Side-chain changes in a minibinder for a Deinococcus tetratricopeptide repeat protein

The site on this tetratricopeptide repeat protein posed a problem of mixed chemistry. Its largely helical surface set positively charged arginines among aromatic rings and small polar groups, so a binder had to cover greasy patches without leaving charges or hydrogen-bonding groups stranded. All structures and outcomes described here were computed, and none was measured.

Target sequence: MKPSLSAAADALHTAEQAWAAGKPQRARPQLEQALDLLTRLRPSQDRDALLARTHLGLHQLSEQAGQQGRSERHLRWGVSYARTAGDGAVRTYAQEMWNRWQSHSRQ

Starting binder sequence: QKLTEEELEEVLKKVKELAKKYGGTPIEAEFELNENWLVMFRLPDEEDGNRYYDVHFLNKKTKEWSGIYVRLR

Modelled complex:
């Protein structure tokens, strides 16, 4: 499939629906597909917003699955892309997740 | 806290070396520059005719972010 923002957004939306339905095993392949599509696109604020959301979703899935290394790595990438996303809501959400993670880590 | 000029030069050298190694395949990659800095970067797909490095820095001790966009053109 040729990568596009819309194809990636569709995969991300599907993953979010699966997550809301309590089906993380169905959500993960869609998040991984979104990530693959997005990393092949040239830089843009819209791409980075979707990358941030995708990585934050993978962070949550990895954390739920007890995959601490993967969870931290996805959180780092999610926060990083949120800084370049140009979307204030995405940036605020990513910062909140980072702050919560930092407060637990610093104990 | 900011990278020094020497640290930034080392980062750019290493990013260019890894970009050559991967031959334009899109990747998300990380390496530790030193005890203070983790460097995270992404290569774009070469199909668009331009190569851009998204380069971001995490201070491993303070957990604060710093970063630059690096464009090859």
């Amino acid at each position: 499939m040729k990568p596009s923002l819309s194809a990636a957004a569709d995969a991300l939306h599907t993953a979010e629906q699966a997550w809301a339905a309590g089906k993380p095993q169905r959500a993960r392949p869609q998040l991984e597909q979104a990530l693959d599509l997005l990393t092949r696109l040239r830089p843009s604020q819209d791409r980075d917003a979707l990358l941030a959301r995708t990585h934050l979703g993978l962070h949550q899935l990895s954390e739920q699955a007890g995959q601490q290394g993967r969870s931290e790595r996805h959180l780092r990438w999610g926060v990083s892309y949120a800084r370049t996303a140009g979307d204030g809501a995405v940036r605020t959400y990513a910062q909140e997740m980072w702050n919560r993670w930092q407060s637990h880590s610093r104990q | 806290q900011k990278l020094t000029e020497e640290e930034l030069e080392e980062v750019l050298k290493k990013v260019k070396e890894l970009a050559k190694k991967y031959g334009g395949t899109p990747i998300e990659a990380e390496f530790e520059l030193n005890e203070n800095w983790l460097v995270m970067f992404r290569l774009p797909d070469e199909e668009d005719g331009n190569r851009y490095y998204d380069v971001h820095f995490l201070n491993k001790k303070t957990k604060e972010w710093s970063g630059i966009y690096v464009r090859l053109r």

The 73-residue binder faced the target with four strands. Each round changed the best design so far, called the template.

The first round combined Glu30→Lys and Asp45→Ala. In strand 1, Glu30 had formed a salt bridge with target Arg76, hydrogen-bonded to Trp77 and packed against Arg73; in strand 2, Asp45 had grazed target Arg40. With both changes, the binder was predicted to grip the target worse. No reliable pose emerged. Lysine among arginines was a plausible cause, although the changes were not separated.

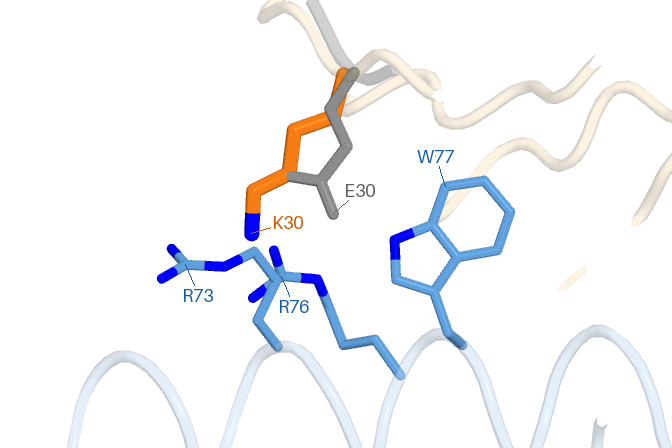
Glu30→Lys overlaid on the template pose near target Arg73, Arg76 and Trp77, with the old side chain gray, the new one orange and target residues blue. Only one of the repeated predictions is pictured each time, with dashes for its possible hydrogen bonds; the text goes by what most predictions agree on, which may be fewer bonds.

Next came Glu30→Met with Trp65→Phe. Besides the glutamate's contacts, this involved a strand 4 tryptophan resting on target Arg76, Val79, Ser80, Arg83 and Trp98. The modelled complex formed less readily. Its geometry was uncertain, and either change could have been responsible.

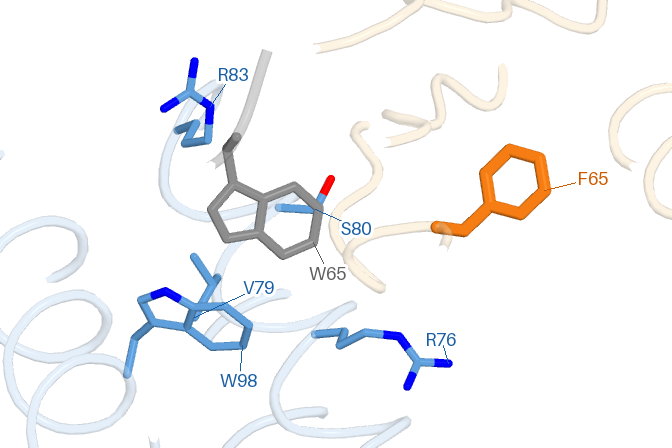
Trp65→Phe overlaid on the template pose near target Arg76, Val79, Ser80, Arg83 and Trp98.

Glu30→Met was then made alone, replacing the partner of target Arg76. The predicted effect was unfavorable. The binder again lacked a dependable pose, suggesting that a neutral chain of similar length could not stand in for the carboxylate.

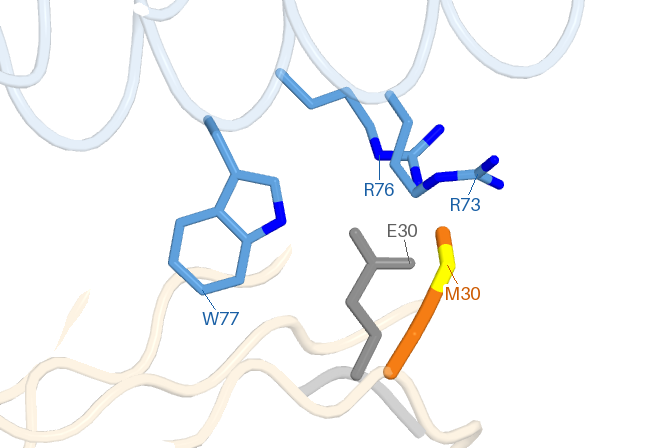
Glu30→Met overlaid on the template pose near target Arg73, Arg76 and Trp77.

Asp45→Tyr put an aromatic ring where the aspartate had just reached target Arg40. This binder was expected to hold the target less well, and it could not be placed with confidence. So faint an original contact explained little, though negative charge may have suited this arginine-rich loop region.

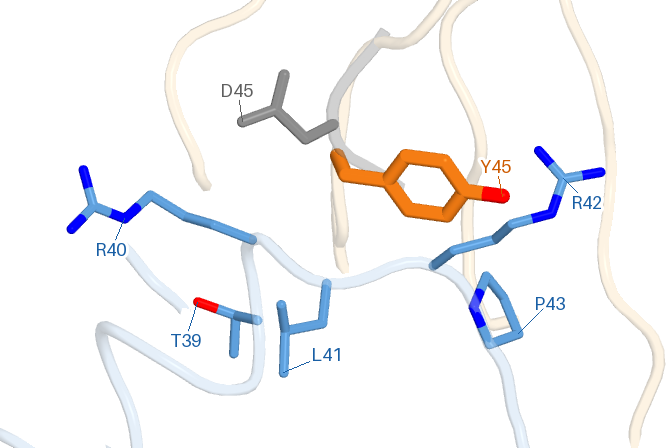
Asp45→Tyr beside target residues Thr39 to Pro43.

Pro44→Ile in strand 2 was paired with Gly67→Arg in strand 4; neither old residue had touched the target consistently. The complex was predicted to form far more readily, and this variant became the template. Ile44 only brushed target Pro43, and Arg67 lay near the like-charged target Arg83. Elsewhere, binder Arg42 gained a salt bridge to target Asp48 and binder Leu43 packed on Pro43, while binder Glu30 and His56 lost hydrogen bonds. Proline and glycine both suit strands poorly, so the benefit may have come through the backbone, but neither change could be credited alone.

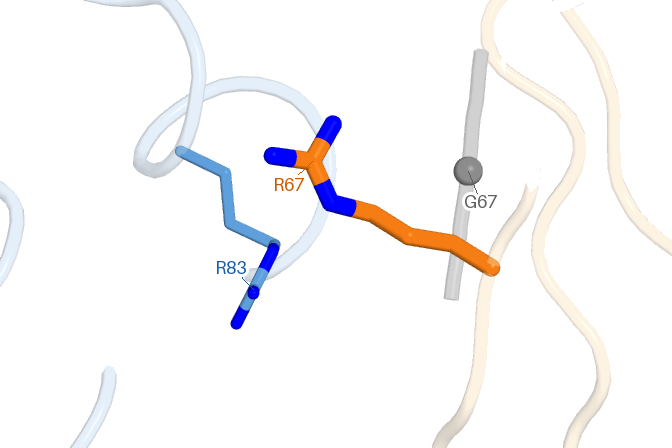
Gly67→Arg near target Arg83.

Glu30→Trp replaced a residue that still formed its salt bridge with target Arg76. The computed effect was strongly unfavorable. No credible pose remained, presumably because the bulky, neutral ring could not supply the charge pairing.

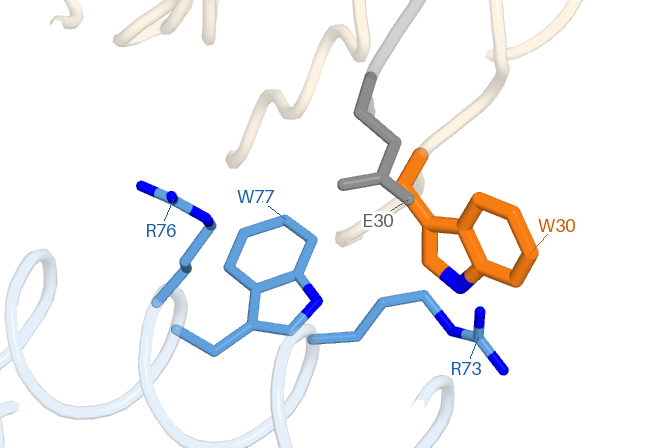
Glu30→Trp near target Arg73, Arg76 and Trp77.

Glu28→Gly removed a strand 1 side chain that had hydrogen-bonded to target His55 and Tyr81 and packed on Trp77 and Tyr81. With this change, the predicted grip weakened. Glycine scarcely reached either aromatic residue, and new contacts from binder His56 and Leu58 apparently did not make up the loss.

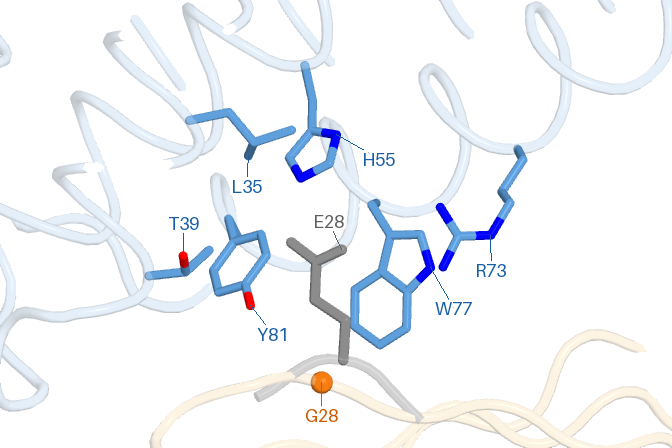
Glu28→Gly near target His55, Trp77 and Tyr81.

Binder Arg42→Gln altered a well-connected strand 2 residue, which had paired with target Asp48, packed on Trp77, Tyr81 and Thr84, and hydrogen-bonded to Ser80 and Thr84. The complex was expected to form less readily. Glutamine instead hydrogen-bonded to target Arg47, Tyr81 and the backbone of Thr39, probably a poor exchange for the salt bridge and broad packing.

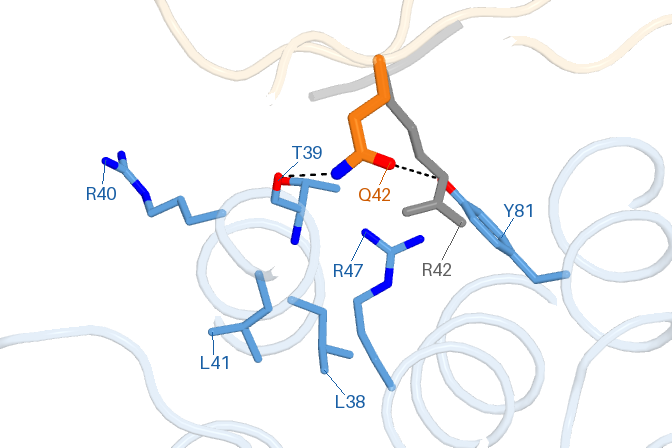
Binder Arg42→Gln near target Thr39, Arg47 and Tyr81, with the template overlaid on the new pose.

Ala29→Gly removed the methyl group from a strand 1 residue in marginal contact with target Trp77. The prediction was sharply unfavorable. That faint contact persisted, but neighboring Glu28 lost its hydrogen bond to target His55. Glycine may have loosened the strand carrying both glutamates, since the contacts alone hardly explained so large an effect.

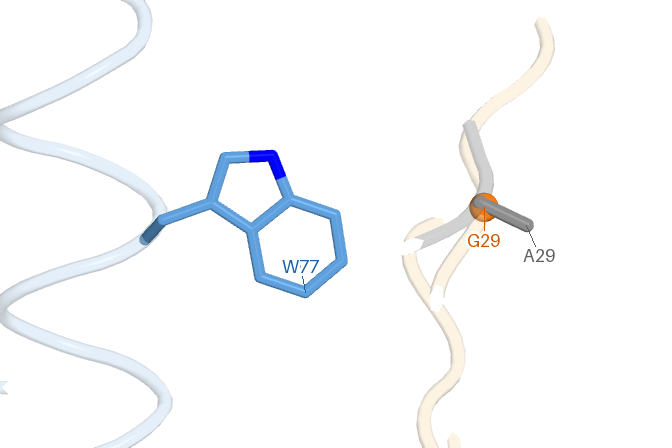
Ala29→Gly beside target Trp77.

Glu30→Arg reversed the charge facing target Arg76. In the model, this binder gripped much worse and found no well-defined position. Repulsion between arginines was a likely addition to the loss of the salt bridge.

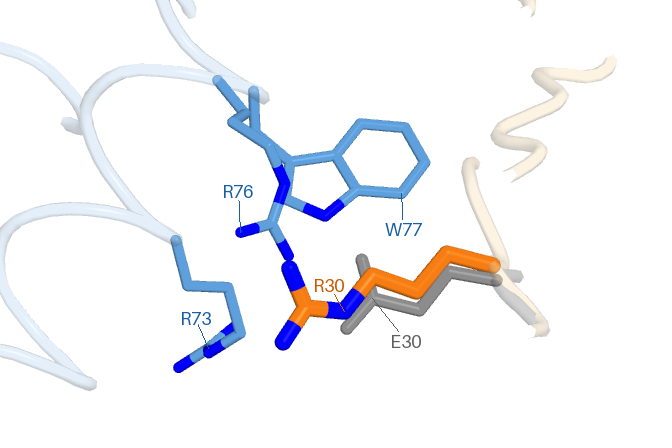
Glu30→Arg overlaid on the template pose near target Arg73, Arg76 and Trp77.

His56→Asn changed a strand 3 residue that had packed on target Ser80. The complex was predicted to form more readily, and the change entered the template. Asparagine hydrogen-bonded to Ser80, binder Glu30 regained its bond to target Trp77, and binder Leu58 and Arg67 packed on target Arg76 and Arg83, respectively. The smaller amide may have let the surfaces settle together.

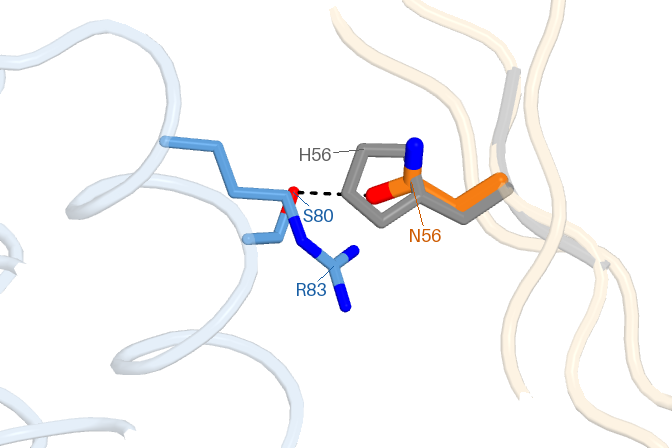
His56→Asn near target Ser80 and Arg83.

Binder Arg42→Ile put a branched hydrocarbon in place of the residue bonded to target Asp48, Ser80 and Thr84. The modelled effect was highly unfavorable. Isoleucine packed on target Trp77, Ser80, Tyr81 and Thr84 but made no polar bonds, and binder Glu28 lost its links to target His55 and Arg73. Together with the glutamine result, this suggested that the position needed arginine's combination of reach, charge and hydrogen bonding.

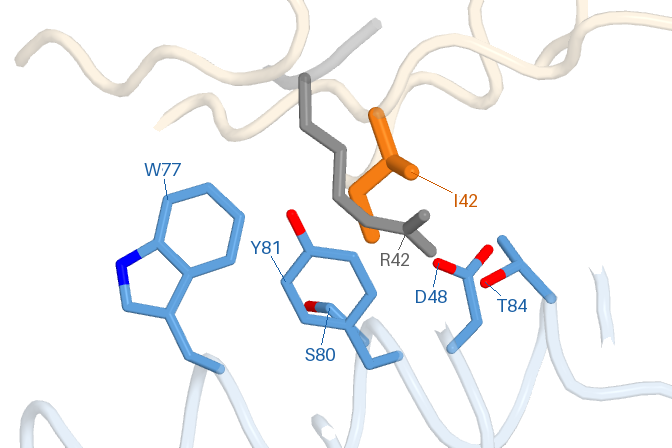
Binder Arg42→Ile near target Asp48, Trp77, Ser80, Tyr81 and Thr84.

Glu30→Leu was combined with Lys63→Tyr. Glu30 had by then bridged target Arg73 and Arg76 and bonded to Trp77, while Lys63, in strand 4, had rested on target Gln102. With this pair, the expected grip was far poorer, and no trustworthy pose was found. Losing the carboxylate could have sufficed, so the tyrosine's effect remained unknown.

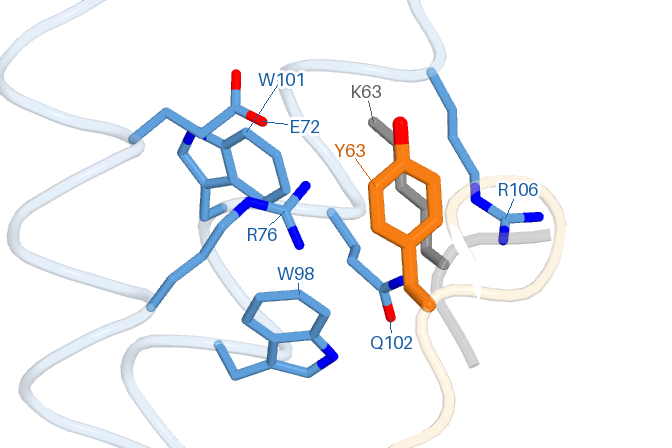
Lys63→Tyr near target Trp98, Trp101 and Gln102.

Asn56→Ser was made together with Trp65→Phe. The asparagine had bonded to target Ser80, and the tryptophan had covered target Arg76, Val79, Arg83 and Trp98. The complex was predicted to form about as readily as before, and the template was kept. Ser56 bonded to Arg83 instead, while Phe65 retained the packing except on Arg83. Both changes might have been neutral, or they might have cancelled.

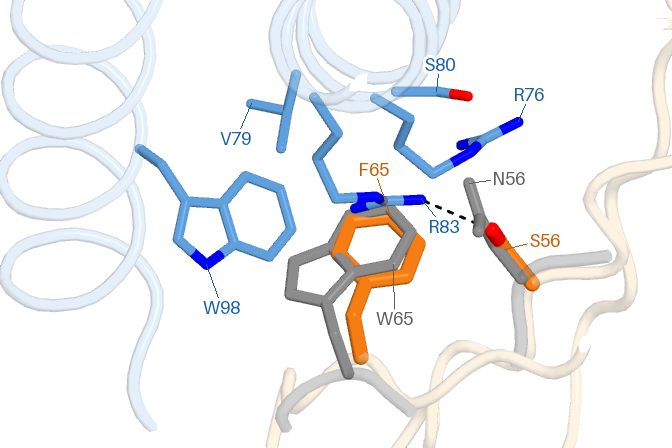
Trp65→Phe and Asn56→Ser near target Arg76, Val79, Ser80, Arg83 and Trp98.

Glu28→Gly was paired with Met40→Asp. Glu28 had engaged target His55, Arg73, Trp77 and Tyr81, and Met40, in strand 2, had lain against target Arg76 and Trp77. The computed outcome was very unfavorable, leaving the binder's placement unresolved. The glycine had already been costly in an earlier template, and a charge in place of methionine's nonpolar packing may have compounded the loss.

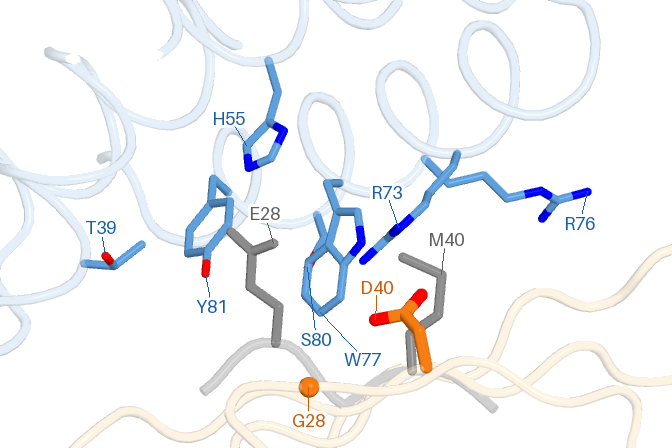
Glu28→Gly and Met40→Asp near target His55, Arg73, Arg76, Trp77 and Tyr81.

Trp65→Phe was then made alone, shrinking the ring that lay on target Arg76, Val79, Arg83 and Trp98. With this change, the binder was predicted to grip better, and it became the template. Phe65 packed on Arg76, Val79, Ser80 and Trp98, with a backbone hydrogen bond to Arg83. The pose shifted: binder Glu28 traded its bonds to target His55, Arg73 and Tyr81 for one to Trp77, and binder Arg42 gained contacts with target Thr39 and His55. The smaller ring may have permitted this reseating, a benefit that Ser56 had apparently offset.

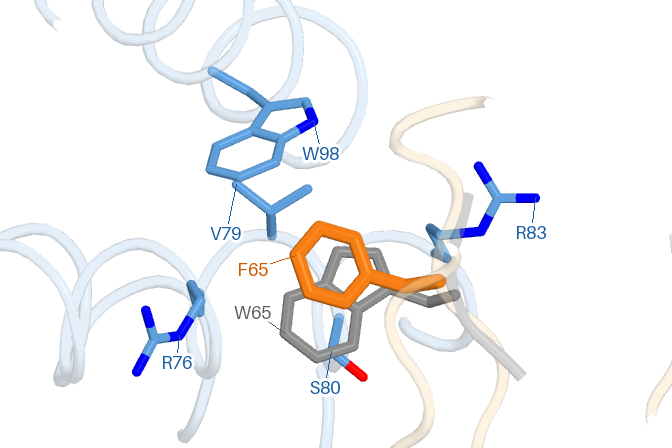
Trp65→Phe near target Arg76, Val79, Ser80, Arg83 and Trp98, with the previous template overlaid on the new pose.

This variant, carrying Pro44→Ile, His56→Asn, Trp65→Phe and Gly67→Arg, was the best overall. It had a confidently modelled interface and was predicted to bind far better than the starting design.

Final binder sequence: QKLTEEELEEVLKKVKELAKKYGGTPIEAEFELNENWLVMFRLIDEEDGNRYYDVNFLNKKTKEFSRIYVRLR

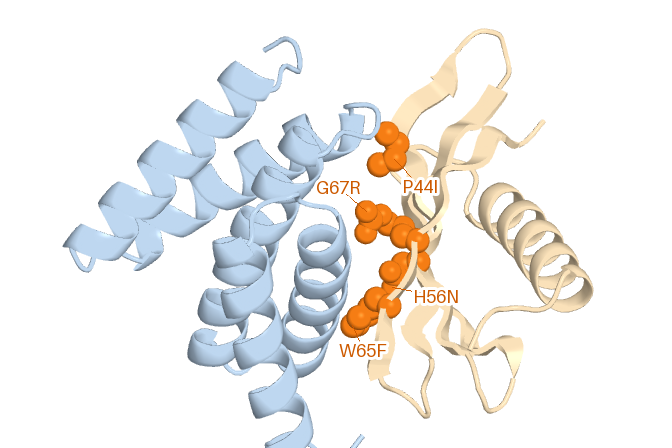
The final complex, with the target pale blue, the binder pale orange and the changed side chains as orange spheres.

For this target, the predictions favored an acidic residue at binder position 30 facing target Arg76, a glutamate at 28 beside target Trp77, and a long, charged hydrogen-bond donor, arginine, at 42. They preferred asparagine at 56 against target Ser80 and, alongside it, phenylalanine at 65 over target Val79 and Trp98. Ile44 and Arg67 were favored as a pair, with Arg67 ultimately bonding to target Asp48, Ser80 and Thr84. Binder Met40 supplied nonpolar packing on target Arg76 and Trp77, though it was never changed alone. The changes to avoid were neutral or positive residues at 30, glycine at 28 or 29, shorter uncharged residues at 42, and tyrosine in place of binder Asp45, which in the final model paired with target Arg42.